Tuning a minibinder against a Lactobacillaceae reactive intermediate/imine deaminase

The target deaminase has this sequence: MKKEIISTQNAPAAVGPYSQAVKLGNFLFCSGQVGIDPQNEKLVSGGIIAETKQIFKNIKSILIASGFITEEITKVNIYMTDIKAFQSVNEIYSLFFKNIDKLPVRSTVEISALPLGASIEIEITAIKCDNKD

The starting design, an 80-residue minibinder, has this one: RELRMDVDEADEYIDRVYGDEDDFRSLRNLLLSNGISELRYDDDGRVFLVDDDGDEYELDADNKEYYDLAKKVLEEYDNQ

In silico complex, binder last:
């Protein structure tokens, strides 16, 4: 089983000692995403709603670059600086998964701070499903 | 030089020409399951997937798996 490093220009560049994602067999381990626009490498304006939308764009970029699909997301971790905003985040989250029957497991926690003053970070793990026939 | 096709055209073409071939079945799944609506091939040989919100995702030419398949579908569809 070979460790494959995933890298795409359609998601924020890795600016430290980490990868955007690592593919190992049927597993995809992704770094947490904050609401950085990969075009200018800056946190999007508009607060947690705009940040959450950008995070899901970044996640979709990583899925496409790695050959994974949204249905294969198996675990989601959400880190927020203000848990009171959870309902707003959950609405965007629900739209991202709207056509998915088998939803991933999820944990959400409040934390003291995130890089760049971000309001939210989302980390996913994806696992390849059986191809039917 | 610039080519484009919507995902429904790509899905129909792949099904008709390649049927059950594993590589092209995987491409269909990548497109349909990630909400892609359009494929593009530009003057510089770059292939883009465009989603339902209009966001563009360039396929990495050095990660050949999906780039070569998508390029092949776009070029063949244009030539039929």

Every structure here is computed, and every verdict on binding is a prediction rather than a measurement. Residues belong to the binder unless marked as the target's.

The site is a target helix carrying Lys57, Lys60, Ser61, Ile64 and Ala65, the loop after it, and nearby Asn10. From the binder's second helix, Leu30 rests on target Ile64 and Gly67, and Ser33 on target Ile69. Asn34 touches both isoleucines and hydrogen-bonds to target Lys60 and the Phe68 backbone. On the binder's sheet, Asp51 and Asp55 form salt bridges with target Lys60 and Lys57, Tyr57 lies against the target helix, and the Glu58 backbone bonds to target Asn10. Asn63 and Tyr66 meet target Ala65 and Gly67, respectively.

Each mutant is built on and compared with the working design, the best so far.

I'd call Leu32→Lys + Asn34→Leu neutral for predicted binding. Position 32 has no lasting contact in either form. Leu34 keeps its backbone bond to target Lys60 and still touches Ile64, but loses target Ile69 and the bond to Phe68. The binder shifts, bringing Leu30 to target Ile69 and letting Ser33 bond with target Thr70, which may compensate. The starting design stays.

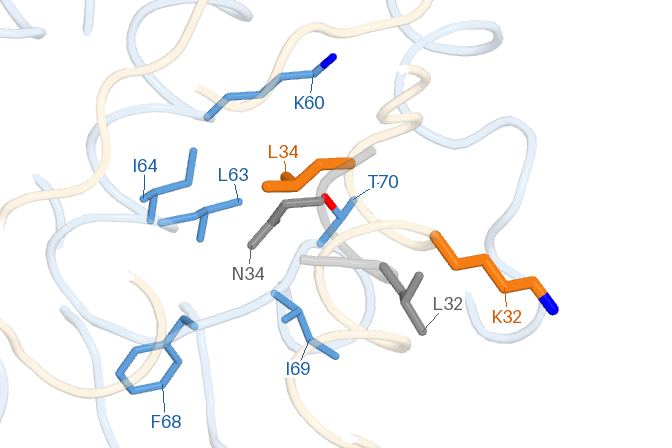
Asn34→Leu and Leu32→Lys, with target Lys60, Ile64, Phe68 and Ile69; old side chains are gray, new ones orange and target residues blue. These views use one predicted model apiece and draw its polar contacts as dashes; the discussion ignores those that don't recur across predictions.

Swapping in Asp51→Asn + Glu56→Leu is expected to leave a weaker binder. The mutant cannot be placed reliably on the target. Glu56 has no stable contact to lose, whereas Asp51 pairs with target Lys60. Asparagine keeps the shape but drops the charge, so the missing salt bridge is the likelier cause.

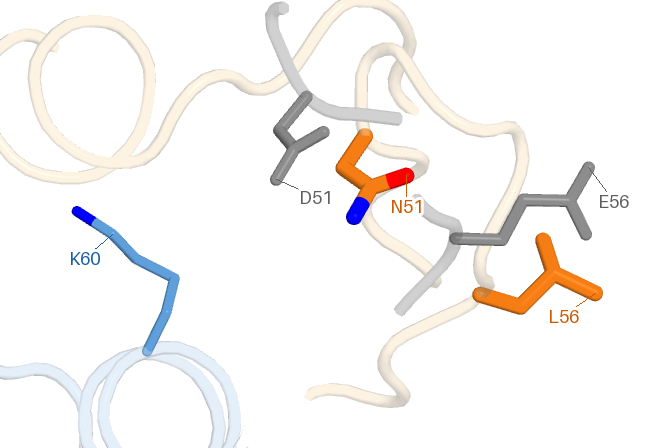
Asp51→Asn and Glu56→Leu, with target Lys60.

Asn34→Leu + Leu59→Ile is likely a wash for binding. Position 59 only grazes target Ile64 with either side chain. Leucine at 34 again gives up target Phe68 and Ile69, and Leu30 leaves target Gly67, while Leu49 gains contact with target Ile64. The trade appears even, and neither swap is kept.

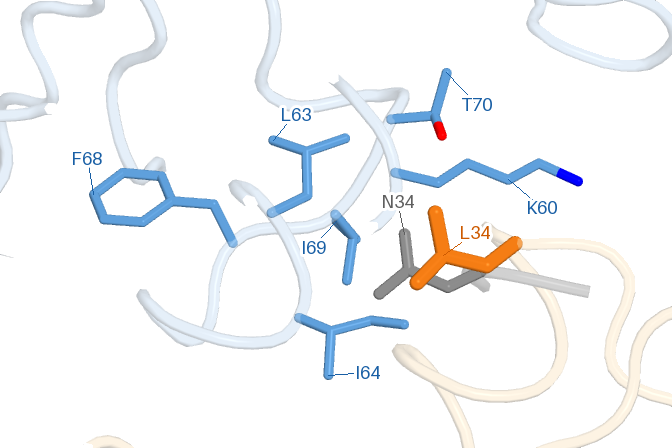
Asn34→Leu, with target Lys60, Ile64, Phe68 and Ile69.

I'd call Ser33→Leu + Asn63→Gln a loser for predicted binding. The mutant's position on the target is uncertain. Leucine might crowd target Ile69 where the small serine fits, or the longer glutamine might miss Asn63's hydrogen bond to the backbone of target Ala65. The pair cannot tell us which.

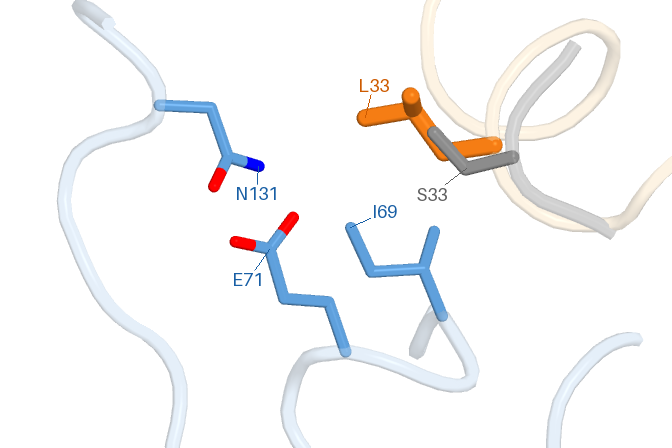
Ser33→Leu, with target Ile69, Glu71 and Asn131.

Swapping in Glu21→Asp + Asn34→Leu is predicted to leave an equally good binder. Position 21 stays out of the interface. Leu34 exchanges target Phe68 and Ile69 for nonpolar contact with Leu63, Leu30 trades target Gly67 for Ile69, and Asn63 bonds to the backbone of target Ile64. This design seems to tolerate leucine at 34 without profiting, so it stays as it is.

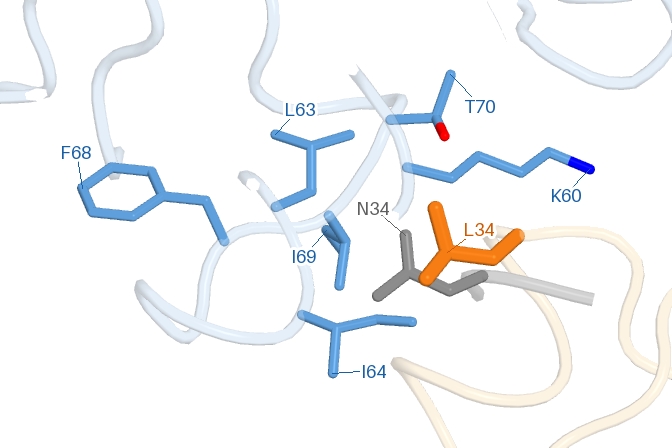
Asn34→Leu, with target Leu63, Ile64, Phe68 and Ile69.

Leu49→Met + Tyr57→His is likely a wash for affinity. Met49, like leucine, only brushes target Ile64. Histidine keeps a flat ring against target Ser61 and Ile64, losing Lys60 but hydrogen-bonding to Asn10. The backbone bond to target Asn10 passes from Glu58 to Glu56, Ile36 reaches target Ile64, and Asn63 loses its bond to target Ala65. The changes appear to cancel, and the working design stands.

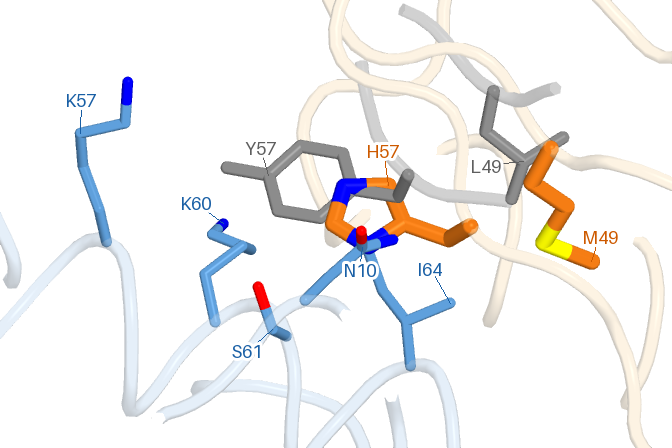
Tyr57→His and Leu49→Met, with target Asn10, Lys60, Ser61 and Ile64.

I'd call Asn29→Ser + Tyr57→Leu a loser for modelled binding. No dependable arrangement emerges. Asn29 only skims target Ile69, so suspicion falls on position 57. Leucine is hydrophobic, but its branched shape probably cannot cover target Lys60, Ser61 and Ile64 as a flat ring does.

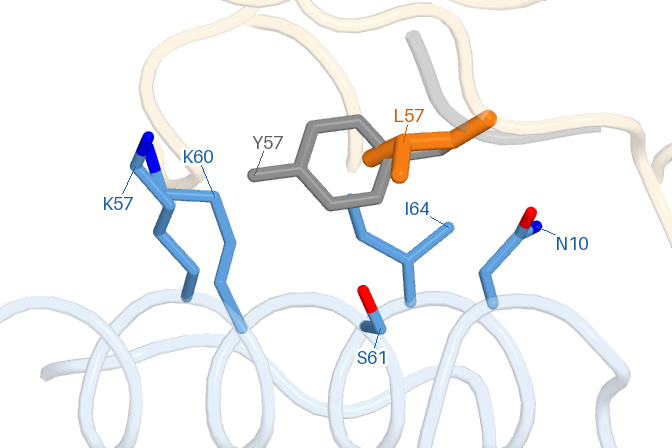
Tyr57→Leu, with target Lys60, Ser61 and Ile64.

Swapping in Ser33→Glu + Asp55→Gly is expected to weaken binding. The model of the complex is unreliable, but both swaps have plausible costs. Glycine cannot form Asp55's salt bridge with target Lys57, and glutamate puts bulk and negative charge beside target Ile69, near the acidic Glu71.

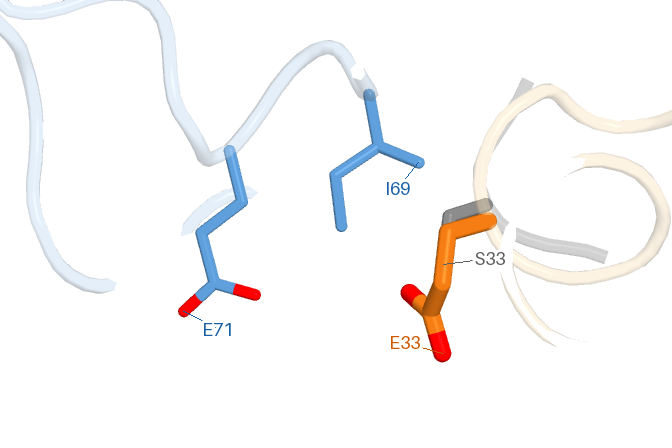
Ser33→Glu, with target Ile69 and Glu71.

Asp55→Asn + Leu59→Ser is likely a major setback for binding. This mutant finds no convincing placement. Asparagine removes the charge that pairs with target Lys57. Leu59 has little contact with target Ile64, but a small polar replacement could loosen the binder's own structure, so either swap may contribute.

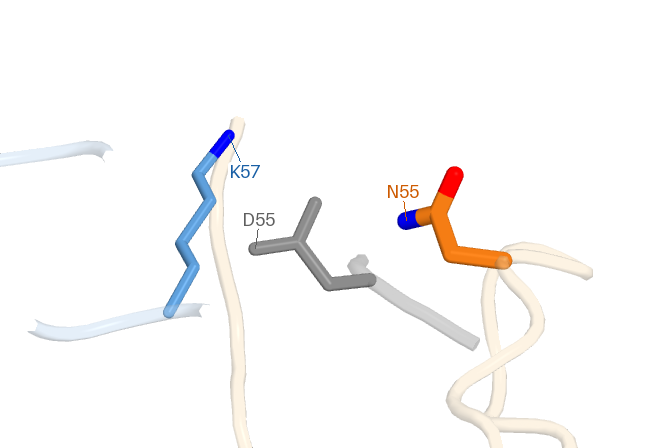
Asp55→Asn laid onto the earlier design's pose, with target Lys57.

I'd call Ser33→Gly + Tyr57→Phe a big winner for predicted binding. Gly33 gives up serine's contact with target Ile69 and forms a backbone-to-backbone hydrogen bond with target Thr70, perhaps because having no side chain lets the chains approach closely. Phe57 covers target Lys60, Ser61 and Ile64 just as tyrosine does, so the hydroxyl looks dispensable. The credit cannot be divided, and both swaps enter the working design.

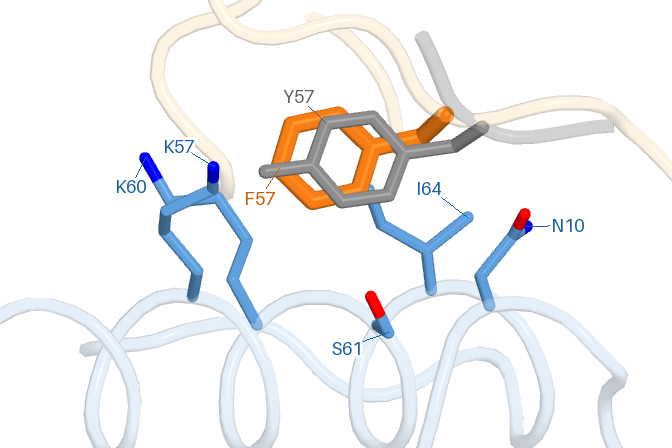
Tyr57→Phe, with target Lys60, Ser61 and Ile64.

Swapping in Ile36→Trp + Phe57→Asn is predicted to leave a much weaker binder. Its docking is too uncertain to read. Small, polar asparagine probably cannot replace the ring's broad contact with the target helix. Tryptophan may also be too large for position 36, where isoleucine sits just within reach of target Ile64.

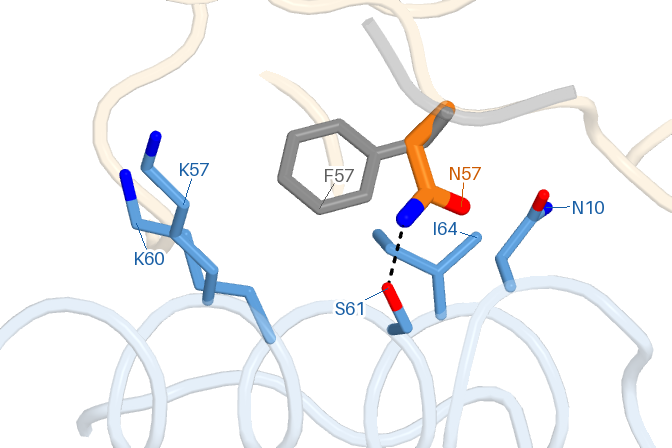
Phe57→Asn, with target Lys60, Ser61 and Ile64.

Leu30→Lys + Asn63→Gln is likely a large setback for affinity. Lys30 loses leucine's hold on target Ile64 and Gly67 and only grazes Ile69, as might be expected of a charged residue on a nonpolar patch. Gln63 touches target Ala65 but no longer bonds to its backbone. New hydrogen bonds from Asn34 to target Thr70 and from Glu58 to target Gln9 apparently fall short of compensating.

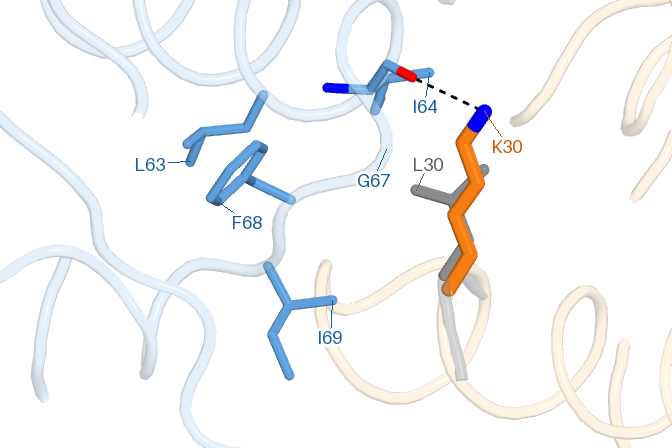
Leu30→Lys, with target Ile64, Gly67 and Ile69.

I'd call Gly33→Asp + Glu58→Ser a heavy loser for computed binding. Ser58 keeps the backbone bond to target Asn10 and adds a side-chain bond, so position 33 is the likelier culprit. Aspartate touches target Ile69, but loses the bond to Thr70 and sits close to the like charge of target Glu71. Together with the leucine and glutamate mutants, this suggests little room here for bulk or acid.

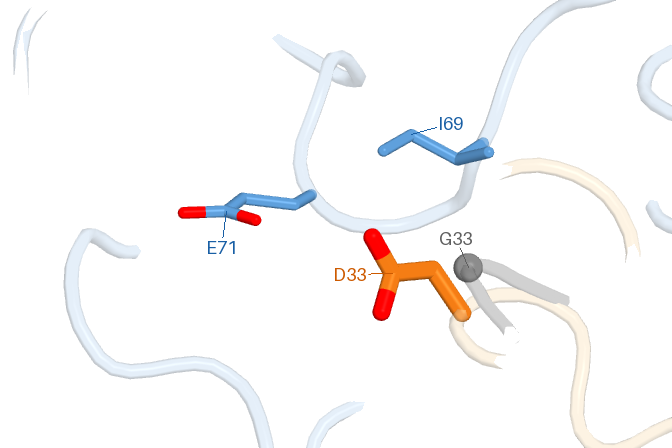
Gly33→Asp, with target Ile69 and Glu71.

Swapping in Ile36→Leu + Asp55→Glu is expected to leave a weaker binder. The contacts do not explain why: Glu55 keeps the salt bridge with target Lys57, Leu36 sits more fully on target Ile64, and Asn34 gains a bond to target Thr70. Conservative swaps can preserve an interaction and still carry a predicted cost.

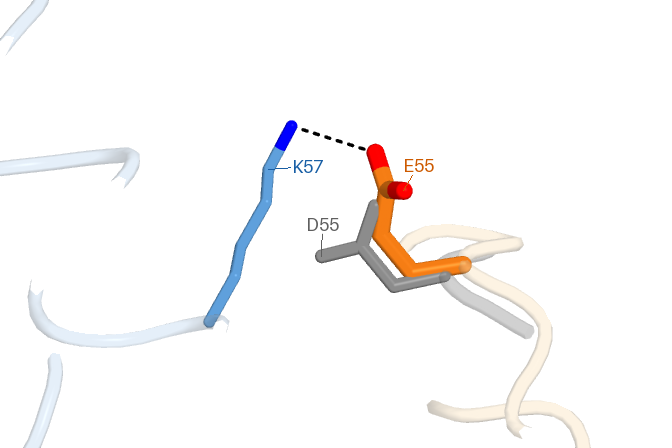
Asp55→Glu, with target Lys57.

Asn34→Leu + Gly45→Asp is likely a setback for binding. Leu34 touches target Leu63, Ile64 and Ile69 but lacks the bond to Phe68, and Leu49 meets target Ile64 as Leu30 loses it. Leucine at 34 appeared in neutral mutants earlier, so it may suit the Gly33 and Phe57 design less well. Alternatively, Asp45, which makes no lasting target contact, may strain the binder's fold.

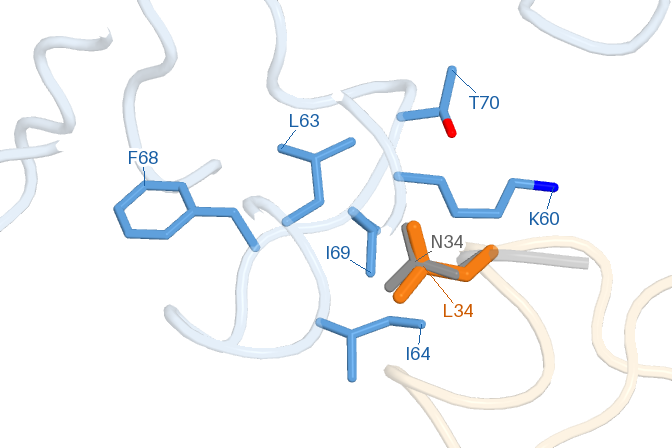
Asn34→Leu, with target Leu63, Ile64, Phe68 and Ile69.

I'd call Asn29→Tyr + Asn34→Trp a severe loser for predicted binding. Tyr29 makes fuller contact with target Ile69, and Trp34 retains asparagine's partners, including the bond to target Phe68. The visible loss is Leu30's contact with target Ile64. The two large rings may push it away, though the contacts explain so large a drop only in part.

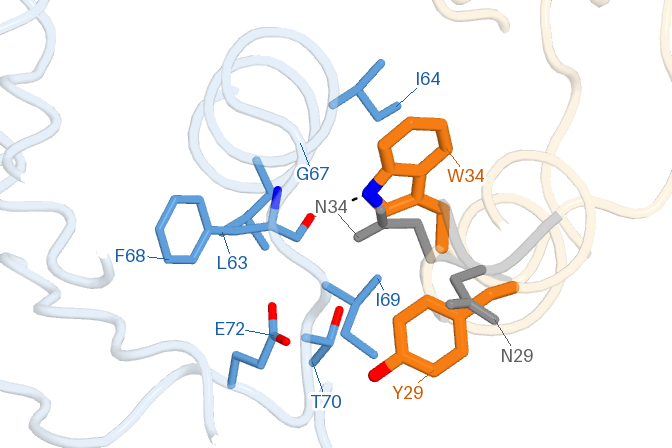
Asn34→Trp and Asn29→Tyr, with target Ile64, Phe68 and Ile69.

Swapping in Asp62→Ala + Tyr66→Gln is predicted to leave a stronger binder. Asp62 has no consistent contact, whereas alanine settles against target Ala65. Gln66 gives up tyrosine's contact with target Gly67. Meanwhile Asp60 now lies against target Thr8, hydrogen-bonding to it and to the backbone of Gln9. Shedding charge or bulk may let this loop seat closer. Neither swap is tested alone, and both join the working design.

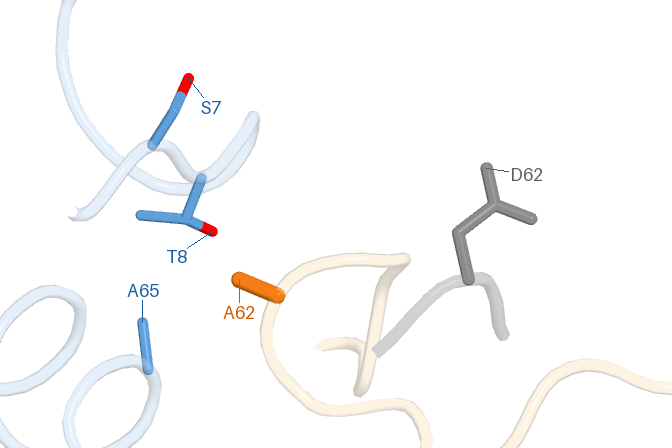
Asp62→Ala, with the old binder laid onto the new pose, and target Ser7, Thr8 and Ala65.

Leu30→Phe + Asn34→Leu is likely a major setback for affinity. Phe30 still touches target Ile64 and Gly67, while Leu34 trades the bond to target Phe68 for contact with Leu63. Farther away, Asp60 loses its close fit against target Thr8 and its bond to Gln9. The added bulk may tilt the binder enough to disturb that loop, and neither swap is kept.

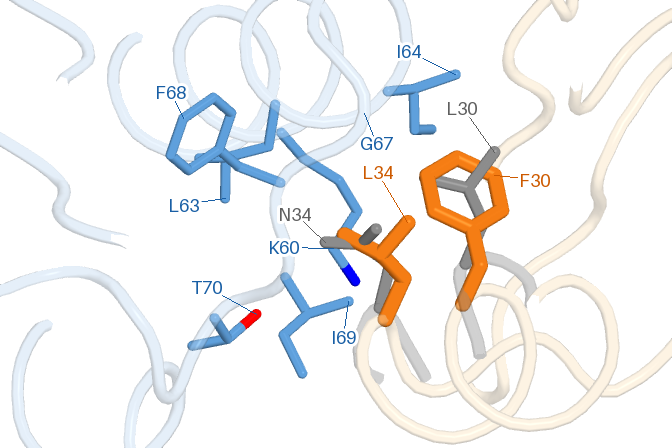
Asn34→Leu and Leu30→Phe, with target Ile64, Gly67, Phe68 and Ile69.

The best design carries Ser33→Gly + Tyr57→Phe + Asp62→Ala + Tyr66→Gln. Its interface is modelled with confidence, and its predicted binding is far better than the starting design's.

Its sequence is: RELRMDVDEADEYIDRVYGDEDDFRSLRNLLLGNGISELRYDDDGRVFLVDDDGDEFELDAANKEQYDLAKKVLEEYDNQ

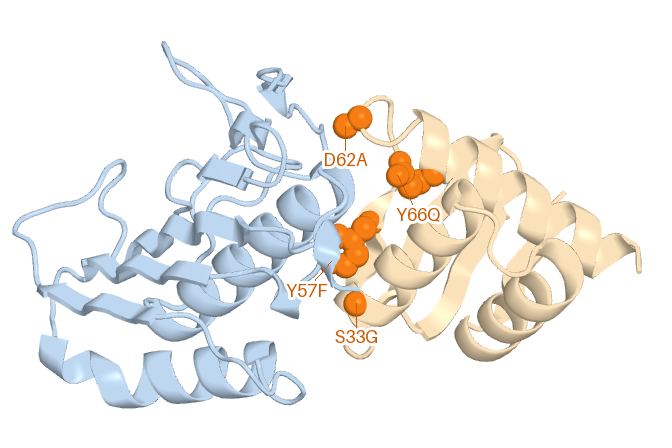
The whole final complex, with the target pale blue, the binder pale orange and the side chains that differ from the start as orange spheres.

Because the swaps come in pairs, preferences at single positions are inferences. The predictions favor a nonpolar center around target Ile64, covered by Leu30 and a flat ring at 57. Phenylalanine serves in the best design, with tyrosine and histidine also workable. Beside this center, Asn34 combines nonpolar contact with a hydrogen bond to the backbone of target Phe68, and no mutant replacing it comes out ahead.

Around the rim, the predictions favor aspartates at 51 and 55 facing target Lys60 and Lys57, and small residues where the chains come close: glycine at 33 by target Thr70 and alanine at 62 by target Ala65. The Glu58 backbone and Asp60 hold the target's stretch from Thr8 to Asn10, while Asn63 bonds to the backbone of target Ile64.

The predictions argue against neutralizing the aspartates at 51 and 55, removing the ring at 57, putting charge at 30, placing bulk or acid at 33, and crowding the second helix with large aromatics. They favor a close, well-matched fit over simply adding hydrophobic surface.